# Mutating a minibinder against a barstar domain protein

The target is a barstar (barnase inhibitor) domain-containing protein from Pseudomonadota.

Target sequence: MFRIKINNEVSLGKIDYDDETVCEAIHSTYPEYHYDISLIWNDFVIPLDRRGDISEMYNDIIRMLNALKRNEKDFSISFLSSTFSAQWSIHVESENLRIIPKWITVSFSDLQPYDNQQNSILIVPTVEFINEWNNLLKIIKDDLINVGYNENLEDFYYLKTL

Starting binder: SARKLLRRARAQIERLLEFLRSRKIKDDRNLRFRYRDDGEEKEETFRVSNDDFEDVIKRILRILSSRDFRNSRSHPRIVLE

Here is the predicted structure of the unmutated complex.
Amino acid sequence: MFRIKINNEVSLGKIDYDDETVCEAIHSTYPEYHYDISLIWNDFVIPLDRRGDISEMYNDIIRMLNALKRNEKDFSISFLSSTFSAQWSIHVESENLRIIPKWITVSFSDLQPYDNQQNSILIVPTVEFINEWNNLLKIIKDDLINVGYNENLEDFYYLKTL
Amino acid sequence: SARKLLRRARAQIERLLEFLRSRKIKDDRNLRFRYRDDGEEKEETFRVSNDDFEDVIKRILRILSSRDFRNSRSHPRIVLE
Repeated sequence: MFRIKINNEVSLGKIDYDDETVCEAIHSTYPEYHYDISLIWNDFVIPLDRRGDISEMYNDIIRMLNALKRNEKDFSISFLSSTFSAQWSIHVESENLRIIPKWITVSFSDLQPYDNQQNSILIVPTVEFINEWNNLLKIIKDDLINVGYNENLEDFYYLKTL
Repeated sequence: SARKLLRRARAQIERLLEFLRSRKIKDDRNLRFRYRDDGEEKEETFRVSNDDFEDVIKRILRILSSRDFRNSRSHPRIVLE
């Protein structure tokens, strides 16, 4: 099972006109609040936040989603936030993704993933996986627009499609 | 701006320090510092342990302050591996 949940409403920051990229805009827009989202991976709950984790992961997320859109069948993606890092080996099998994770640094009760990596393999319909990420990114897009950012941010192209 | 990119890198380090203080590092780990220099991705690796990770972090912060990121298109990234 794969889900991305937003745990709480947050007060949005103010636009920073020095921001040039979506990553920078996400970091400026969200407050310091640890664990404002949950990434649900089978039986595991991985707490993340938008300011510190998603802002660092954004370019990797859209690279992954674009690889799926290009119909790439086998590829790897790495997420490199200071408080969350992982490598996912992604395999498209018919209508499903098979994702073999390597958990490197995970902030919550996930110390067991180092011992149970084979039991953490995700099998999920490709459409459901993409929709979970697109739903998060749509919320982020709307929040960026609400605080005053626009399509001129570097790497905004993916958000335009949402 | 370079100053804004450095503030983000420092914020990453401070979040990482806060994260690690309660969990203690049992084994030596690699702290990877990734950045762009002249359009090339570069990486410096620092070995850290429970006894020295704060001192290693302070060394990285001094390096971040001394480097010129004016031409960088992305902020430095600091990851514990």

All structures and binding outcomes here are predictions from computer-generated interfaces, not measurements.

## E18M/R77I

What's the predicted binding outcome of E18M/R77I?

Result: A reduction. The binder's R77, on strand 3, forms salt bridges with target E56 and D60 and hydrogen-bonds to the target's backbone, while E18 on helix 1 only grazes target H34. Isoleucine cannot make arginine's bonds, which is the likelier cause, but the candidate cannot be placed reliably. The starting binder remains the working design.

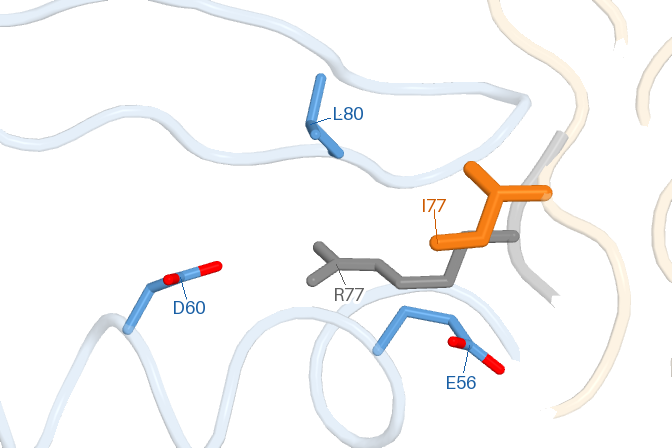
R77I near target E56, D60 and L80, with the old side chain gray, the new one orange and target residues blue. The close-ups each come from a single predicted structure, whose polar contacts are dashed; the discussion ignores those that don't recur across predictions.

## R15E/E18N

Is R15E/E18N predicted to bind more strongly or more weakly than the working design?

Result: More weakly. The binder's R15, on helix 1, pairs with target E32 and D49, whereas E18 is peripheral. The new binding geometry is uncertain, but a glutamate facing those acids would probably be repelled. Neither mutation is kept.

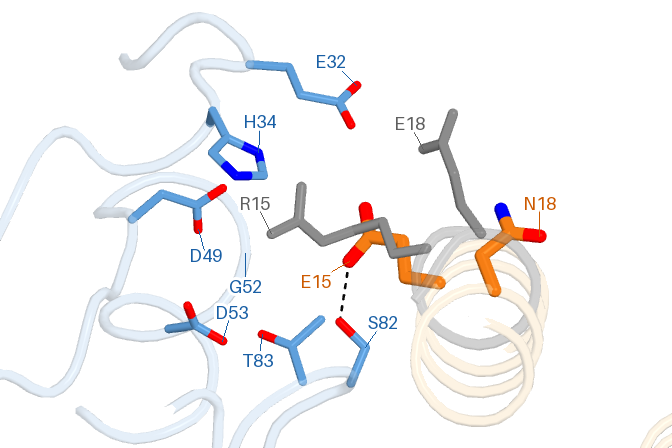
R15E/E18N near target E32, H34, D49 and D53.

## R8K/F19L

What's the likely effect of R8K/F19L?

Result: A predicted loss in binding, so both are dropped. On helix 1, R8 lies against target H27 and pairs with E56, and F19 covers target T83, T105 and S107. Both replacements are smaller and may fit less closely, though no dependable model of the complex shows this.

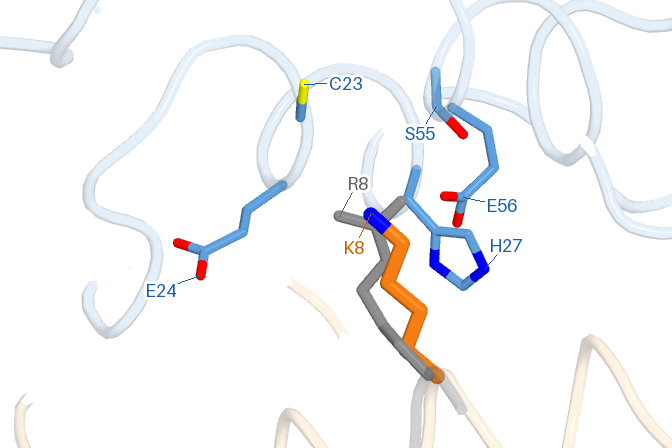
R8K near target E24, H27, S55 and E56.

## Q12E/R15K

Could you tell me whether Q12E/R15K tends to improve or spoil predicted binding?

Result: It improves it greatly, and this candidate becomes the working design. Q12, on helix 1, offers a backbone hydrogen bond to target S82. E12 keeps that and adds hydrogen bonds to target H27, Y33 and S82, despite lying near the like-charged E56.

Where R15 pairs with target E32 and D49, K15 pairs with D49 and D53, rests against Y33 and hydrogen-bonds to T83. The carboxylate seems to suit the surrounding hydrogen-bond donors, and the lysine the acidic patch, but their contributions cannot be separated.

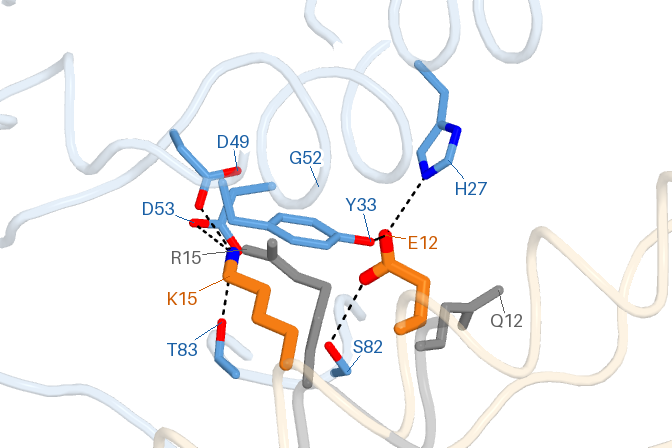
Q12E/R15K among target H27, Y33, D49, D53, S82 and T83.

## R7H/F19Y

What's the computed binding outcome of R7H/F19Y?

Result: No meaningful shift, and the working design stands. Neither arginine nor histidine at position 7 of helix 1 engages the target consistently. Y19 covers target T83, T105 and S107 just as F19 does, suggesting that the ring matters and the hydroxyl adds little.

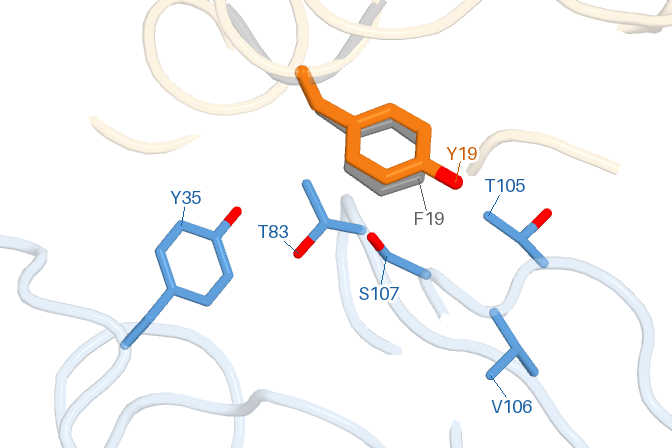
F19Y beside target T83, T105 and S107.

## E12Y/K15R/R77H

Is E12Y/K15R/R77H expected to be a stronger or weaker binder than the working design?

Result: Much weaker, and it is discarded. It alters E12, which bonds to target H27, Y33 and S82; K15, which pairs with target D49 and D53; and R77, which pairs with target E56. Bulkier residues may crowd the helix site, and histidine is short and mostly uncharged, but the model cannot settle on an arrangement.

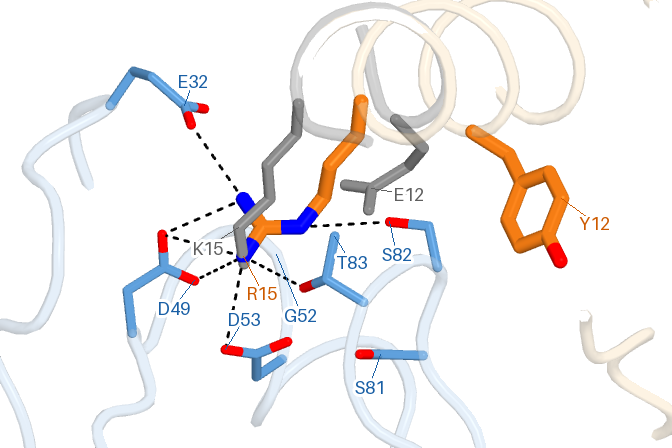
E12Y/K15R near target D49, G52, D53 and S82.

## R8Y/R73K/R77K

What's the likely effect of R8Y/R73K/R77K?

Result: A predicted gain in binding, and all three are carried forward. Y8 gives up arginine's salt bridge with target E56 but keeps its hydrogen bond to S55, and the ring lies across target E24, H27 and E56. That broader fit plausibly helps, though it is not tested alone.

K77 still bonds to the backbone of target L80, and touches E56 without the earlier salt bridge. Loop position 73 stays clear of the target. Elsewhere, the binder's K4, L5 and R7 pick up target S28, E24 and D16, respectively.

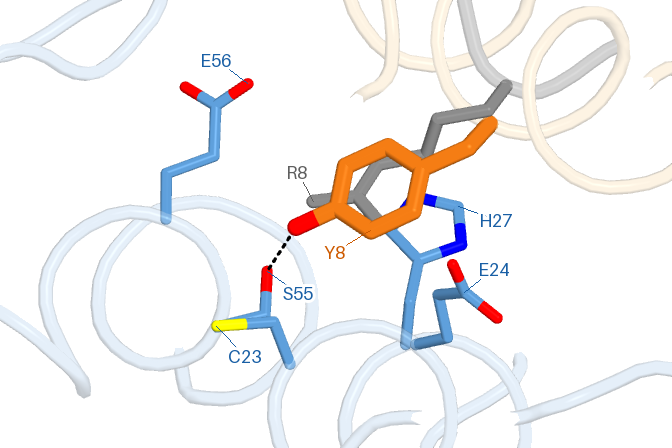
R8Y against target E24, H27, S55 and E56.

## Y8F/L16I

Does Y8F/L16I tend to improve or spoil modelled binding?

Result: It tends to spoil it, so neither is adopted. F8 retains target H27 but loses the S55 hydrogen bond and the contacts with E24 and E56. I16, on helix 1, meets target S82 as leucine does. The missing hydroxyl is the likelier cause, since it may hold the ring in place.

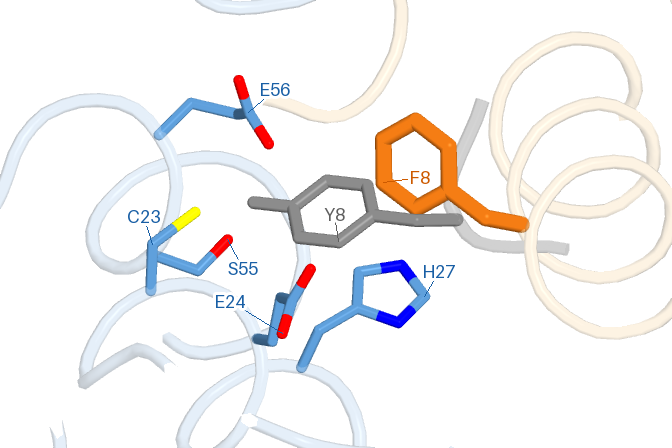
Y8F near target E24, H27, S55 and E56.

## L5N/R29L/L80T

What's the predicted binding outcome of L5N/R29L/L80T?

Result: A reduction, leaving the working design unchanged. N5, on helix 1, loses leucine's contact with target E24. On strand 1, R29 hydrogen-bonds to target T105, Y114 and the I104 backbone, while L29 merely brushes T105. The binder's T80, on strand 3, stays against target T105 and adds contacts with S82 and S85, apparently too little to compensate.

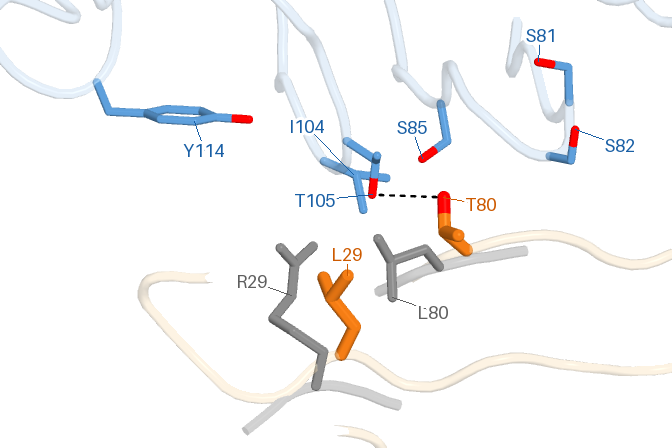
R29L/L80T near target S82, S85, I104, T105 and Y114.

## E12F/K77R/I78L

Is E12F/K77R/I78L a stronger or weaker binder in the predictions?

Result: Much weaker, with no trustworthy bound structure, and it is set aside. Phenylalanine cannot reproduce E12's side-chain hydrogen bonds to target H27, Y33 and S82, making it the main suspect. Arginine at 77 is already compatible with earlier designs, and I78 on strand 3 only skims target S81 and S82.

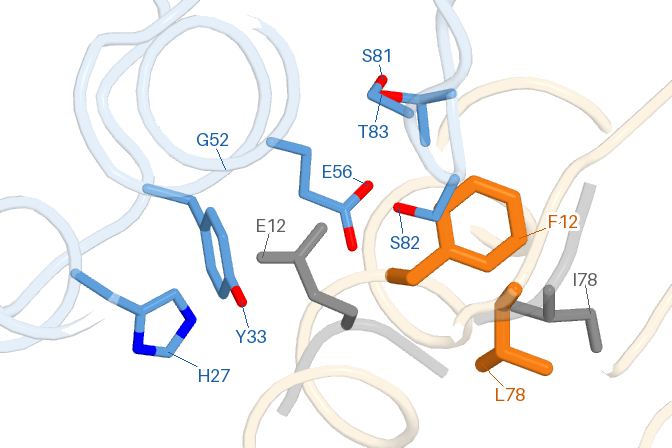
E12F/I78L laid onto the earlier design's pose, near target H27, Y33, S81 and S82.

## L5I/F19Y/I25A

What's the likely effect of L5I/F19Y/I25A?

Result: A large predicted loss in binding, and none is retained. I5 loses target E24, Y19 keeps target T83 and S107 but leaves T105, and loop position 25 is off the interface either way. The binder's Y8 also loses its seating on target E24, S55 and E56. Since F19Y is tolerated alongside R7H, a shift of helix 1 or a change in the binder's own packing may be responsible.

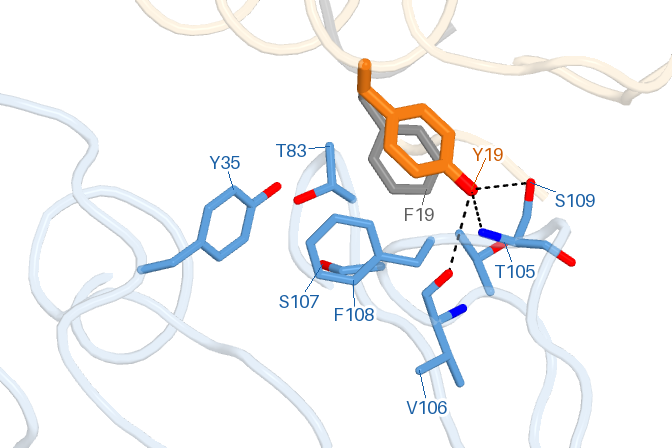
F19Y near target T83, T105 and S107.

## K4A/L16M/R29F

Could you say whether K4A/L16M/R29F is expected to improve or spoil binding?

Result: It spoils it badly and is not kept. K4, early in helix 1, pairs with target D16 and D19 and hydrogen-bonds to S28, whereas A4 only touches target D18. F29 loses arginine's hold on target I104, T105 and Y114, while M16 still meets S82. Removing polar anchors at both ends of the interface probably explains the drop.

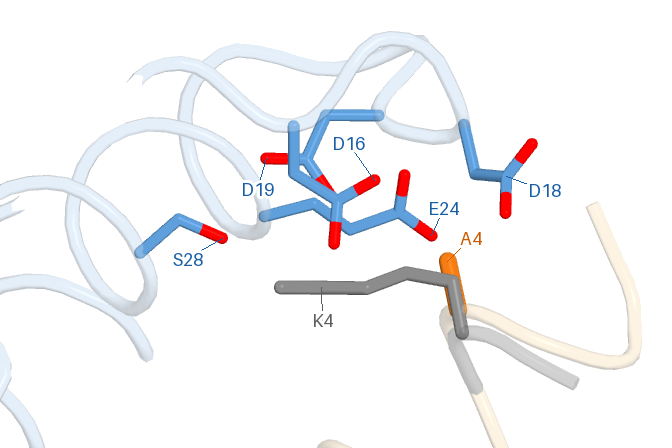
K4A near target D16, D18, D19, E24 and S28.

## Y8L/E12D

What's the modelled binding outcome of Y8L/E12D?

Result: A large reduction, so the working design stays. L8 touches target E24 and H27 but loses S55 and E56. D12 bonds to target S82 and remains near the negative E56, yet no longer reaches H27 or Y33. Charge alone seems insufficient at position 12, where glutamate's length may count, although Y8L could share the blame.

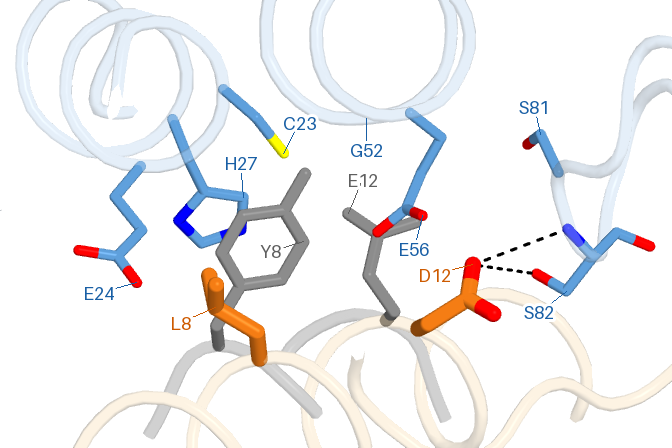
Y8L/E12D near target E24, H27, E56 and S82.

## K4H/K26I

Is K4H/K26I predicted to be stronger or weaker than the working design?

Result: Much weaker, and both are dropped. Loop residue K26 has no lasting contact with the target, so suspicion falls on K4H: histidine lacks the reach and dependable charge that lysine offers target D16 and D19. The docking is too uncertain to confirm this.

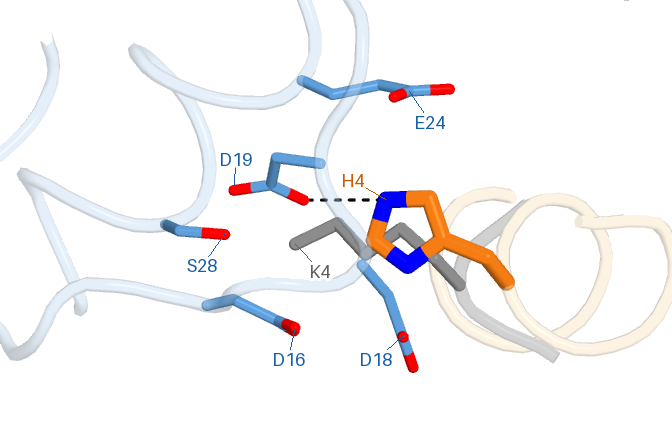
K4H near target D16, D19, E24 and S28.

## R23L/K77M/L80S

What's the likely effect of R23L/K77M/L80S?

Result: A large predicted loss in binding, and the candidate goes no further. In the working design, loop residue R23 hydrogen-bonds to target S107, K77 bonds to the backbone of target L80, and the binder's own L80 lies against target T105. The mutations remove hydrogen-bond donors and hydrophobic bulk together, and without a credible complex none can be singled out.

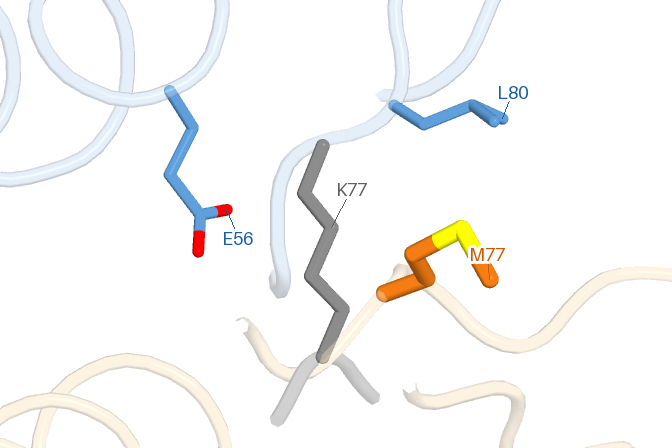
K77M laid onto the earlier design's pose, near target E56 and L80.

## R29M/E81D

Does R29M/E81D tend to improve or spoil computed binding?

Result: It tends to spoil it, and neither is carried forward. M29 hardly reaches target T105 and loses arginine's hydrogen bonds, as leucine and phenylalanine do. At the end of strand 3, E81 rests on target I104, which the shorter D81 only grazes. Both losses probably loosen this edge of the interface.

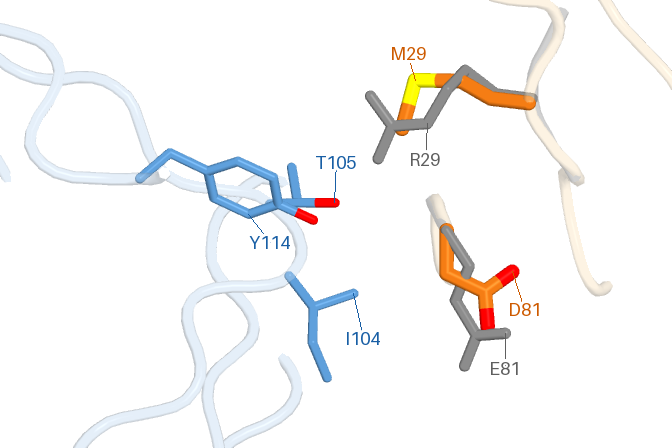
R29M/E81D near target I104, T105 and Y114.

## R34N/V79I

What's the expected binding outcome of R34N/V79I?

Result: No meaningful shift, so the working design is retained. R34, on strand 1, has only a glancing contact with target L80, which asparagine gives up. I79, on strand 3, leans on target L80 as valine does, so either branched hydrophobic residue seems adequate.

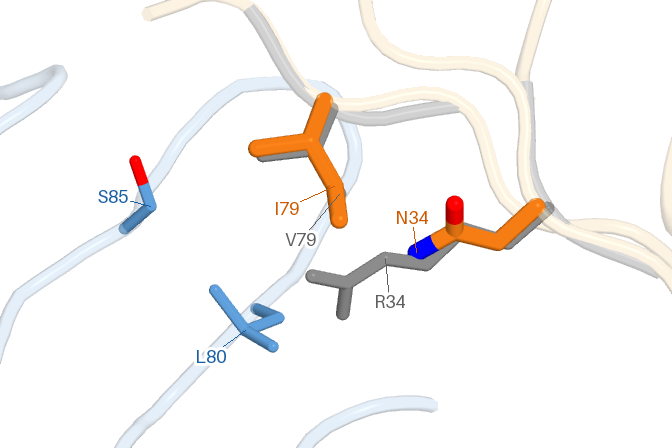
R34N/V79I near target L80 and S85.

## L31I/R67A

Is L31I/R67A predicted to be a stronger or weaker binder than the working design?

Result: Stronger, and both are kept. Neither position 31 on strand 1 nor loop position 67 engages the target, before or after. Elsewhere, K77 gains a salt bridge with target E56 and I78 meets target S82, while E12 loses contact with target G52 and E56. These shifts do not clearly explain the gain, which may arise within the binder's fold.

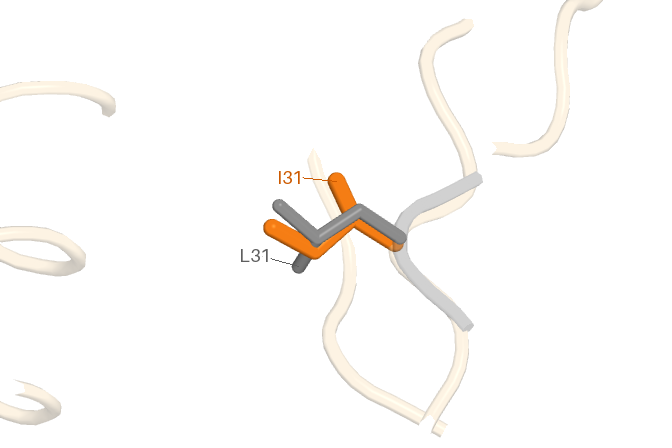
L31I, with no target residue close enough to be drawn.

## The final design

The best design carries R8Y/Q12E/R15K/L31I/R67A/R73K/R77K and is predicted to bind far better than the start, with a confidently modelled interface.

Final binder: SARKLLRYARAEIEKLLEFLRSRKIKDDRNIRFRYRDDGEEKEETFRVSNDDFEDVIKRILRILSSADFRNSKSHPKIVLE

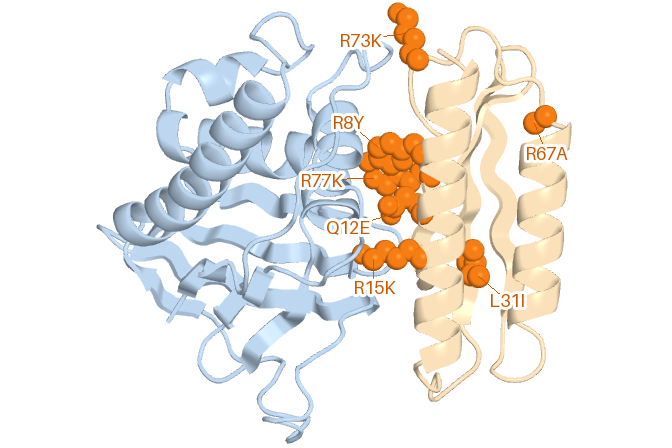
The whole final complex, with the target pale blue, the binder pale orange and side chains that differ from the start as orange spheres.

## What this target wants from a binder

The predictions favor a helix that matches the target's acidic and polar patches. Binder position 4 suits lysine, facing target D16 and D19, and so does position 15, facing D49 and D53. Position 12 suits glutamate, long enough to bond with target H27, Y33 and S82. Position 8 favors tyrosine, with its ring on target E24 and H27 and its hydroxyl available to S55. Position 19 appears to want an aromatic ring over target T83, T105 and S107.

On the binder's strands, the models favor arginine at 29, bonding to target I104 and T105, and a long positive side chain at 77, beside target E56 and the L80 backbone. Valine or isoleucine at 79 suits target L80, while the binder's L80 makes backbone hydrogen bonds to target S85 and T105.

Candidates are predicted to fare worse when they lose the positive charge at 4, 15, 29 or 77, put an aromatic or shorter residue at 12, remove the hydroxyl at 8 or replace L5. Because every candidate combines mutations, these single-position preferences remain inferences.